The target was a DUF306 domain-containing protein from Aeromonadaceae.

Target sequence: MTGTEWQVRDLNGMDVSGELPGSIGQAVGTLNFGDDGRLYGRAFCNGFHGGYLLLGDKLETTGMASTMMMCTPAQMEREQAMLDILGNGQRIEFNPAGELVIHAKDGRTLTAR

Starting binder sequence: DPRVEYEFELYKRRFRQILRAYRRDPDGYADDLRNAIRLMRAFGRDNPEYADEVEDFIDRALQ

Predicted starting complex, target first:
């Protein structure tokens, strides 16, 4: 899990792996789990960083911060969905395809490969 | 158009976030605020029925 740049493909049932026409900058979602407890990446519009603690399958995230650029509505919608799930992370699992699934406290999910 | 109205709400939310950051650190967020104004005005040009509301929002927010 650490040392891999995870590519976000699904946010709570919405496919986000495709290109966004007319996007500003790198309109992709990525996740990196540092072995130093840092969580960082791109959230479709802005970069983000924070802390994480993983104990078994239980995930805790803290101190989530991002830069403050304005992008297209489609990018900002995906950004909000991604950062909301990460900021409320509760547990992880790996699906049969070996993809990372993050479950938020409210039942929303993020899937990355 | 409900989708256009929703997009306007997303722009307004981010603009308020940028403006709060700008007021605390003007030098750090001046470019972000300038870019936000530019993008919201482009939205108004692309959706003329919202152009007056865009300018009104910007004027009120910057007071």
């Amino acid at each position: 899990m650490t040392g891999t740049e995870w590519q976000v493909r699904d946010l709570n049932g919405m496919d986000v792996s495709g290109e966004l026409p007319g996007s500003i900058g790198q309109a992709v979602g990525t996740l990196n789990f540092g072995d130093d407890g840092r969580l960082y990446g791109r959230a479709f519009c802005n970069g983000f960083h924070g802390g994480y603690l993983l104990l078994g399958d239980k995930l805790e995230t803290t101190g989530m911060a991002s830069t403050m650029m304005m992008c297209t509505p489609a990018q900002m919608e995906r950004e909000q969905a991604m950062l909301d799930i990460l900021g409320n992370g509760q547990r992880i699992e790996f699906n049969p395809a070996g993809e990372l699934v993050i479950h938020a406290k409210d039942g929303r999910t993020l899937t990355a490969r | 158009d409900p989708r256009v109205e929703y997009e306007f709400e997303l722009y307004k939310r981010r603009f308020r976030q940028i403006l709060r950051a700008y007021r605390r650190d003007p030098d750090g967020y001046a470019d972000d605020l300038r870019n936000a104004i530019r993008l919201m005005r482009a939205f108004g040009r692309d959706n003329p029925e919202y152009a007056d509301e865009v300018e009104d929002f910007i004027d009120r927010a910057l007071q």

All structures and binding outcomes described here came from computed predictions, not from measurements.

Round 1 applied Arg3Glu + Tyr6Asn + Glu7Arg to the starting binder, and predicted affinity fell sharply. In the binder's first helix, Arg3 had formed a salt bridge with target Glu77, while Tyr6 had lain against that glutamate and hydrogen-bonded to it. Neither Glu3 nor Asn6 held a steady contact, although Arg7 still met target Pro73. Losing the hold on Glu77, and placing a like charge nearby, probably contributed. The starting binder remained the template, the best design so far.

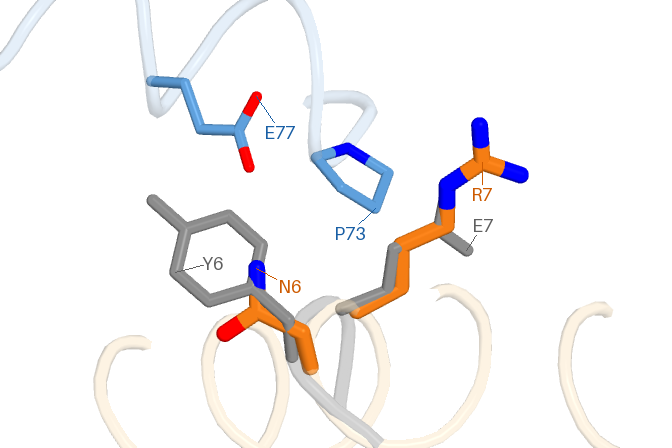
Glu7Arg and Tyr6Asn near target Pro73 and Glu77, with old side chains in gray, new ones in orange and target residues in blue. These views use one predicted model apiece and draw its polar contacts as dashes; the text goes by what most predictions agree on, which may be fewer bonds.

In round 2, Phe15Met + Ala21Leu + Asp32Asn gave a better predicted binder. Leu21 rested against target Met68, which the smaller alanine had only grazed. In the second helix, Asn32 hydrogen-bonded to the backbone of target Met68 and packed against Met69, plausibly because an amide can donate a hydrogen bond where a carboxylate cannot. Met15, like the phenylalanine, hardly reached target Met70. Binder Arg14, Asn35 and Leu39 gained packing with target Met68, Met69 and Cys71, respectively, while binder Ile18 lost Met70. The three replacements, whose effects could not be separated, entered the template.

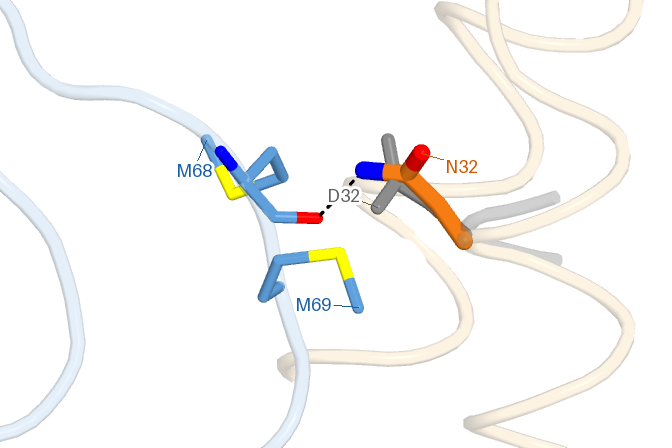
Asp32Asn beside target Met68 and Met69.

Round 3 introduced Leu10Arg + Leu39Ile, and predicted affinity fell. Arg10 preserved the packing against target Pro73 and added hydrogen bonds to Gln80 and the Met76 backbone. However, Ile39 in the second helix retained only Met70 of the target patch formed by Ile24, Met70 and Cys71, and binder Arg3 lost its salt bridge. The new polar contacts apparently did not offset these losses.

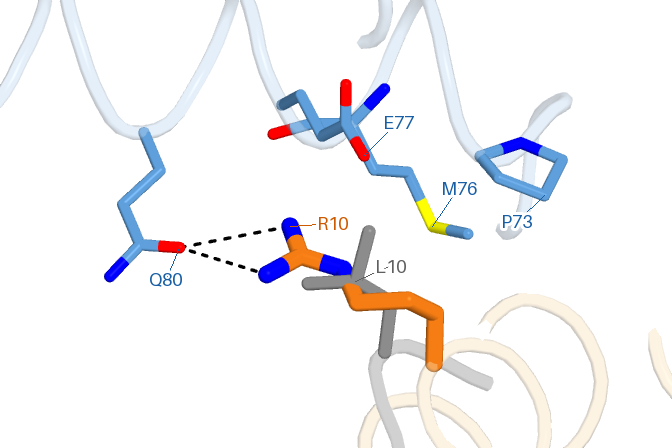
Leu10Arg with target Pro73, Met76, Glu77 and Gln80.

Glu7Lys + Ala36Gly, in round 4, made a much poorer predicted binder. Lys7 stayed against target Pro73, but Gly36 gave up most of the alanine's contact with target Met70. Binder Met15 gained packing on Met70, whereas the Arg3 salt bridge and the contact of binder Ile18 with target Met68 disappeared. Glycine lacks alanine's methyl group and favors helices less, either of which could have mattered.

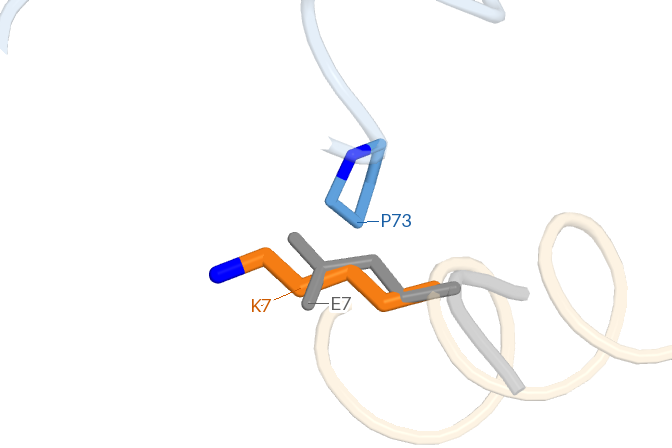
Glu7Lys next to target Pro73.

Round 5 tested Gln17Trp + Leu39Ile, with a large fall in predicted affinity. Gln17 in the first helix had lain against target Met68, but the bulkier tryptophan found no lasting partner. Ile39 reached target Ile24 and Met70 but again missed Cys71, suggesting that leucine's shape suited this patch better. Binder Leu10 picked up a contact with target Glu77.

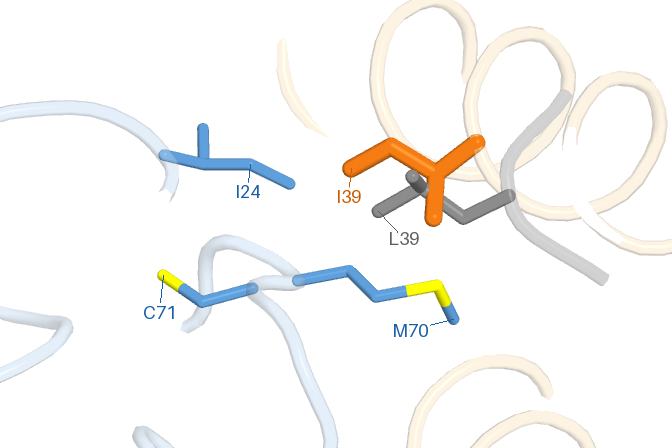
Leu39Ile with target Ile24, Met70 and Cys71.

With Gln17Met + Ile18Trp + Leu39Ile in round 6, the design was a far poorer predicted binder. In the template, Gln17 and Ile18 both touched target Met68, and Leu39 covered target Ile24, Met70 and Cys71. The variant could not be placed reliably on the target, so its contacts were unknown, and crowding by the tryptophan remained a conjecture.

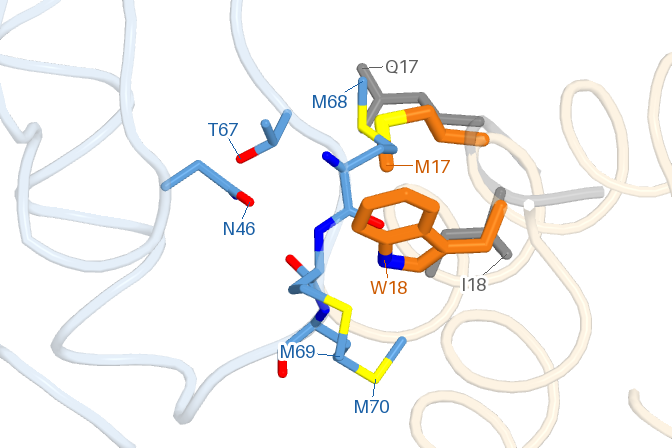
Ile18Trp and Gln17Met overlaid on the template's pose, with target Asn46, Thr67, Met68, Met69 and Met70.

Round 7 combined Glu7Met + Leu10Ile, and predicted affinity fell steeply. Both positions kept their contact with target Pro73, and Ile10 also reached target Met76 and Glu77. The only loss was between binder Ile18 and target Met68, so the contacts did little to explain the size of the fall.

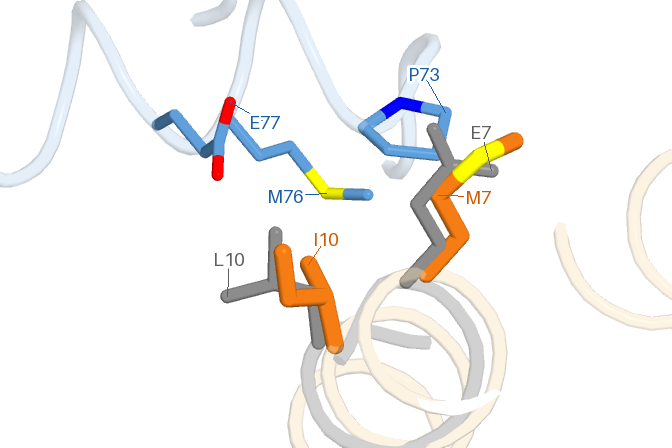
Leu10Ile and Glu7Met near target Pro73, Met76 and Glu77.

In round 8, Glu7Met + Arg14Ile produced a much poorer predicted binder. From the first helix, Arg14 had packed against target Met68, Met70 and Met76, hydrogen-bonded to the Met69 backbone and formed a salt bridge with Glu79. The short, nonpolar Ile14 kept only Met70 and Met76. Met7 touched target Glu77 as well as Pro73, and contacts shifted at binder Leu10, Tyr11 and Ile18. Loss of the arginine's polar interactions was a likely cause, though it was not tested alone.

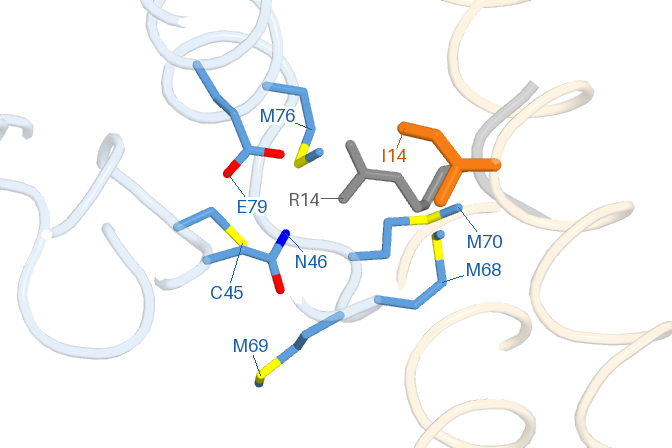
Arg14Ile among target Cys45, Asn46, Met68, Met69, Met70, Met76 and Glu79.

Arg3Lys + Gln17Lys + Leu39Thr followed in round 9, and predicted affinity fell far below that of the template. Despite its positive charge, Lys3 did not maintain the salt bridge to target Glu77, perhaps for lack of arginine's reach. Lys17 still lay against target Met68, but the smaller, more polar Thr39 kept target Met70 without Ile24 or Cys71. Binder Arg13 also lost its hydrogen bond to target Gln80, and binder Asn32 its packing against Met69.

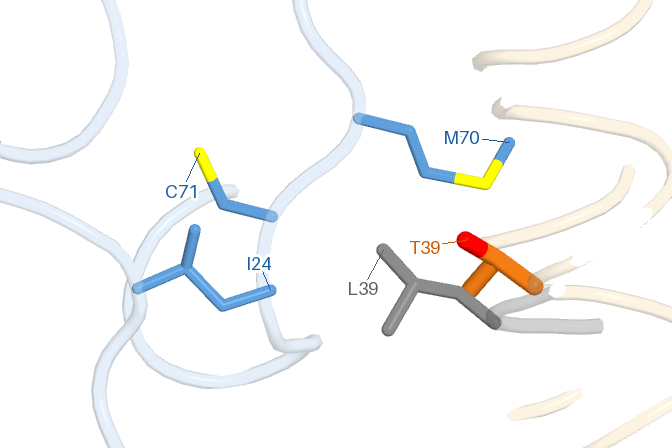
Leu39Thr beside target Ile24, Met70 and Cys71.

The round 10 variant, Glu7Tyr + Asn35Ser, was a far poorer predicted binder. Tyr7 met target Pro73 as the glutamate had. In the second helix, Asn35 had rested on target Met69 and hydrogen-bonded to the Met70 backbone; serine, probably too short to span the gap, did neither.

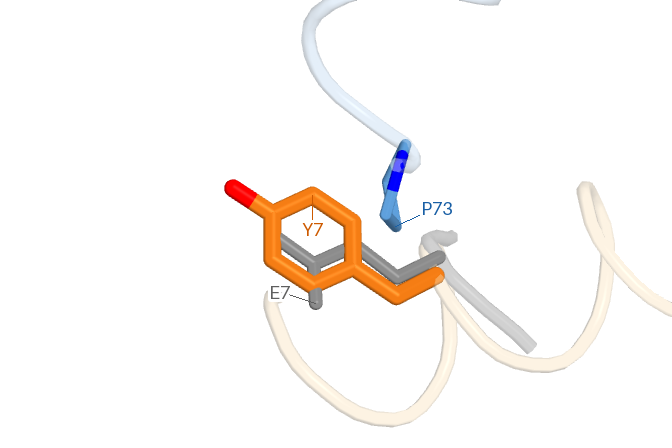
Glu7Tyr next to target Pro73.

Round 11 introduced Asp1Ser + Tyr11Leu, and predicted affinity rose. Leu11 in the first helix covered the same target residues as the tyrosine, namely Met70, Pro73 and Met76, and binder Leu10 gained contact with target Glu77. Position 1, at the binder's amino terminus, had no stable partner before or after. A compact aliphatic side chain may have suited the nonpolar patch better, although removing the charge of Asp1 could also have helped. Both replacements joined the template.

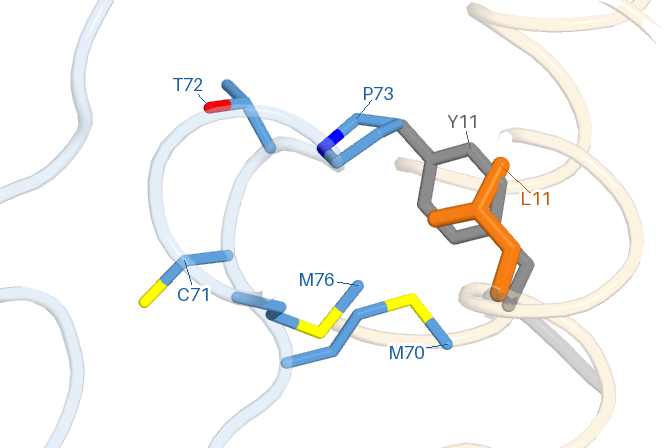
Tyr11Leu with target Met70, Cys71, Thr72, Pro73 and Met76.

Val4Thr + Leu19Val, in round 12, left predicted affinity essentially unchanged. Neither of these first-helix positions engaged the target steadily with either side chain, which probably explained the tolerance. Binder Ile18 lost its contact with target Met68 at no evident cost. The template was kept.

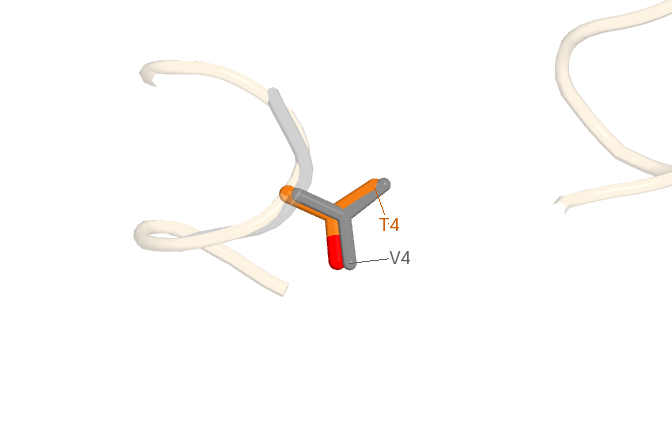
Val4Thr, with no target residue near enough to be drawn.

In round 13, Gln17Ser + Ile18Leu + Ala36Asp yielded a much poorer predicted binder. Ser17 still touched target Met68, but Leu18 only brushed it. Asp36 stayed against target Met70, putting a carboxylate where a methyl group had met that nonpolar side chain. This mismatch may have disturbed the second helix, since binder Asn32 lost its backbone hydrogen bond and both Asn32 and Asn35 lost their packing against target Met69.

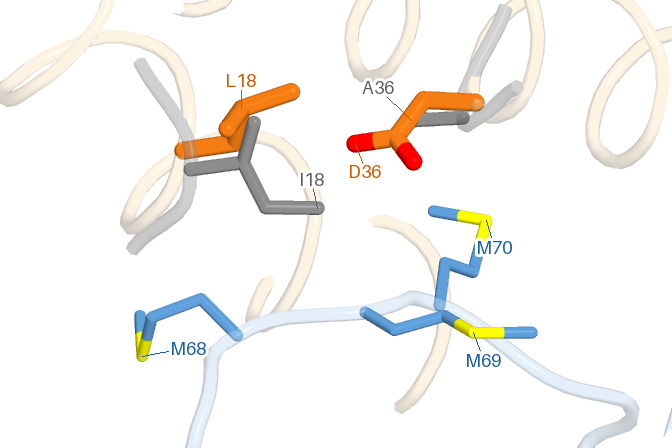
Ile18Leu and Ala36Asp near target Met68, Met69 and Met70.

Round 14 tested Asn32His + Met40Leu, which gave about as good a predicted binder as the template. His32 kept the packing against target Met69 without the hydrogen bond to the Met68 backbone, and Leu40 took over the methionine's contact with target Met70. Binder Ile18 again lost Met68. The hydrogen bond from position 32 thus seemed dispensable in this combination. Neither replacement was retained.

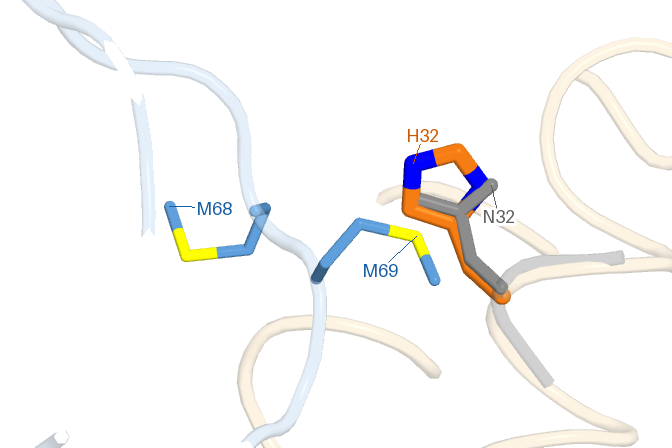
Asn32His beside target Met68 and Met69.

With Arg14Met + Leu21Lys in round 15, predicted affinity fell sharply. Met14 preserved the packing against target Met68, Met70 and Met76, but lost the Met69 backbone hydrogen bond and the Glu79 salt bridge. Lys21 still reached target Met68, while binder Gln17 and Met40 lost their contacts. Together with round 8, this suggested that nonpolar packing alone was insufficient at position 14.

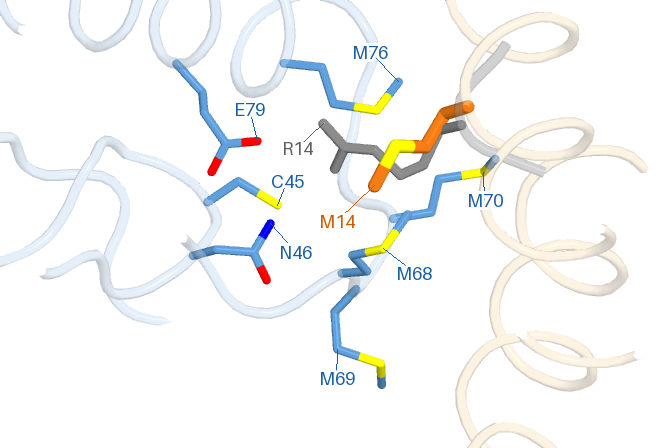
Arg14Met among target Cys45, Asn46, Met68, Met69, Met70, Met76 and Glu79.

Round 16 paired Met15Val + Asn35Asp, and the result was a far poorer predicted binder. Val15 made fuller contact with target Met70, but Asp35 lost both the packing against target Met69 and the hydrogen bond to the Met70 backbone. Binder Asn32 and Met40 also lost packing. Because aspartate is close to asparagine in size, its charge or lack of a hydrogen-bond donor was a plausible cause.

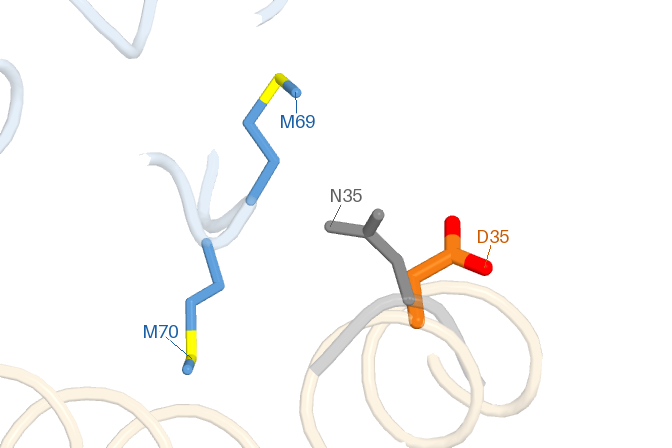
Asn35Asp beside target Met69 and Met70.

The best design overall was the template from round 11, a better predicted binder than the starting sequence, carrying Asp1Ser + Tyr11Leu + Phe15Met + Ala21Leu + Asp32Asn.

Final binder sequence: SPRVEYEFELLKRRMRQILRLYRRDPDGYADNLRNAIRLMRAFGRDNPEYADEVEDFIDRALQ

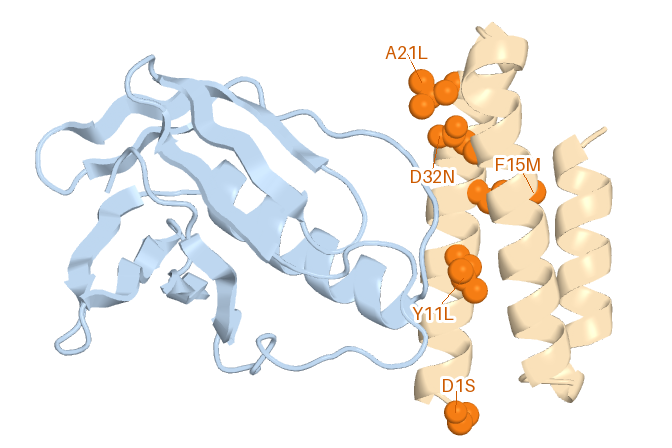
The whole final complex, with the target in pale blue, the binder in pale orange and side chains that differ from the start as orange spheres.

The predictions favored nonpolar cover for the target's methionine-rich surface: binder Leu11 against target Met70, Pro73 and Met76, Leu10 against Pro73, Ala36 and methionine or leucine at position 40 against Met70, and Leu39 across Ile24, Met70 and Cys71. Binder Gln17, Ile18 and Leu21 lined target Met68. The favored polar anchors were binder Arg3, paired with target Glu77; Arg14, reaching target Glu79 and the Met69 backbone; and Asn35, bonded to the target's Met70 backbone. Binder position 32 accepted asparagine or histidine against target Met69.

The predictions disfavored designs that replaced those anchors, put a beta-branched residue at binder position 39, glycine or aspartate at 36, or tryptophan at 17 or 18. Every variant lacking binder Glu7 was also a much poorer predicted binder, although its contact with target Pro73 always survived. Because replacements were always made in combination, these preferences for individual positions remained inferences.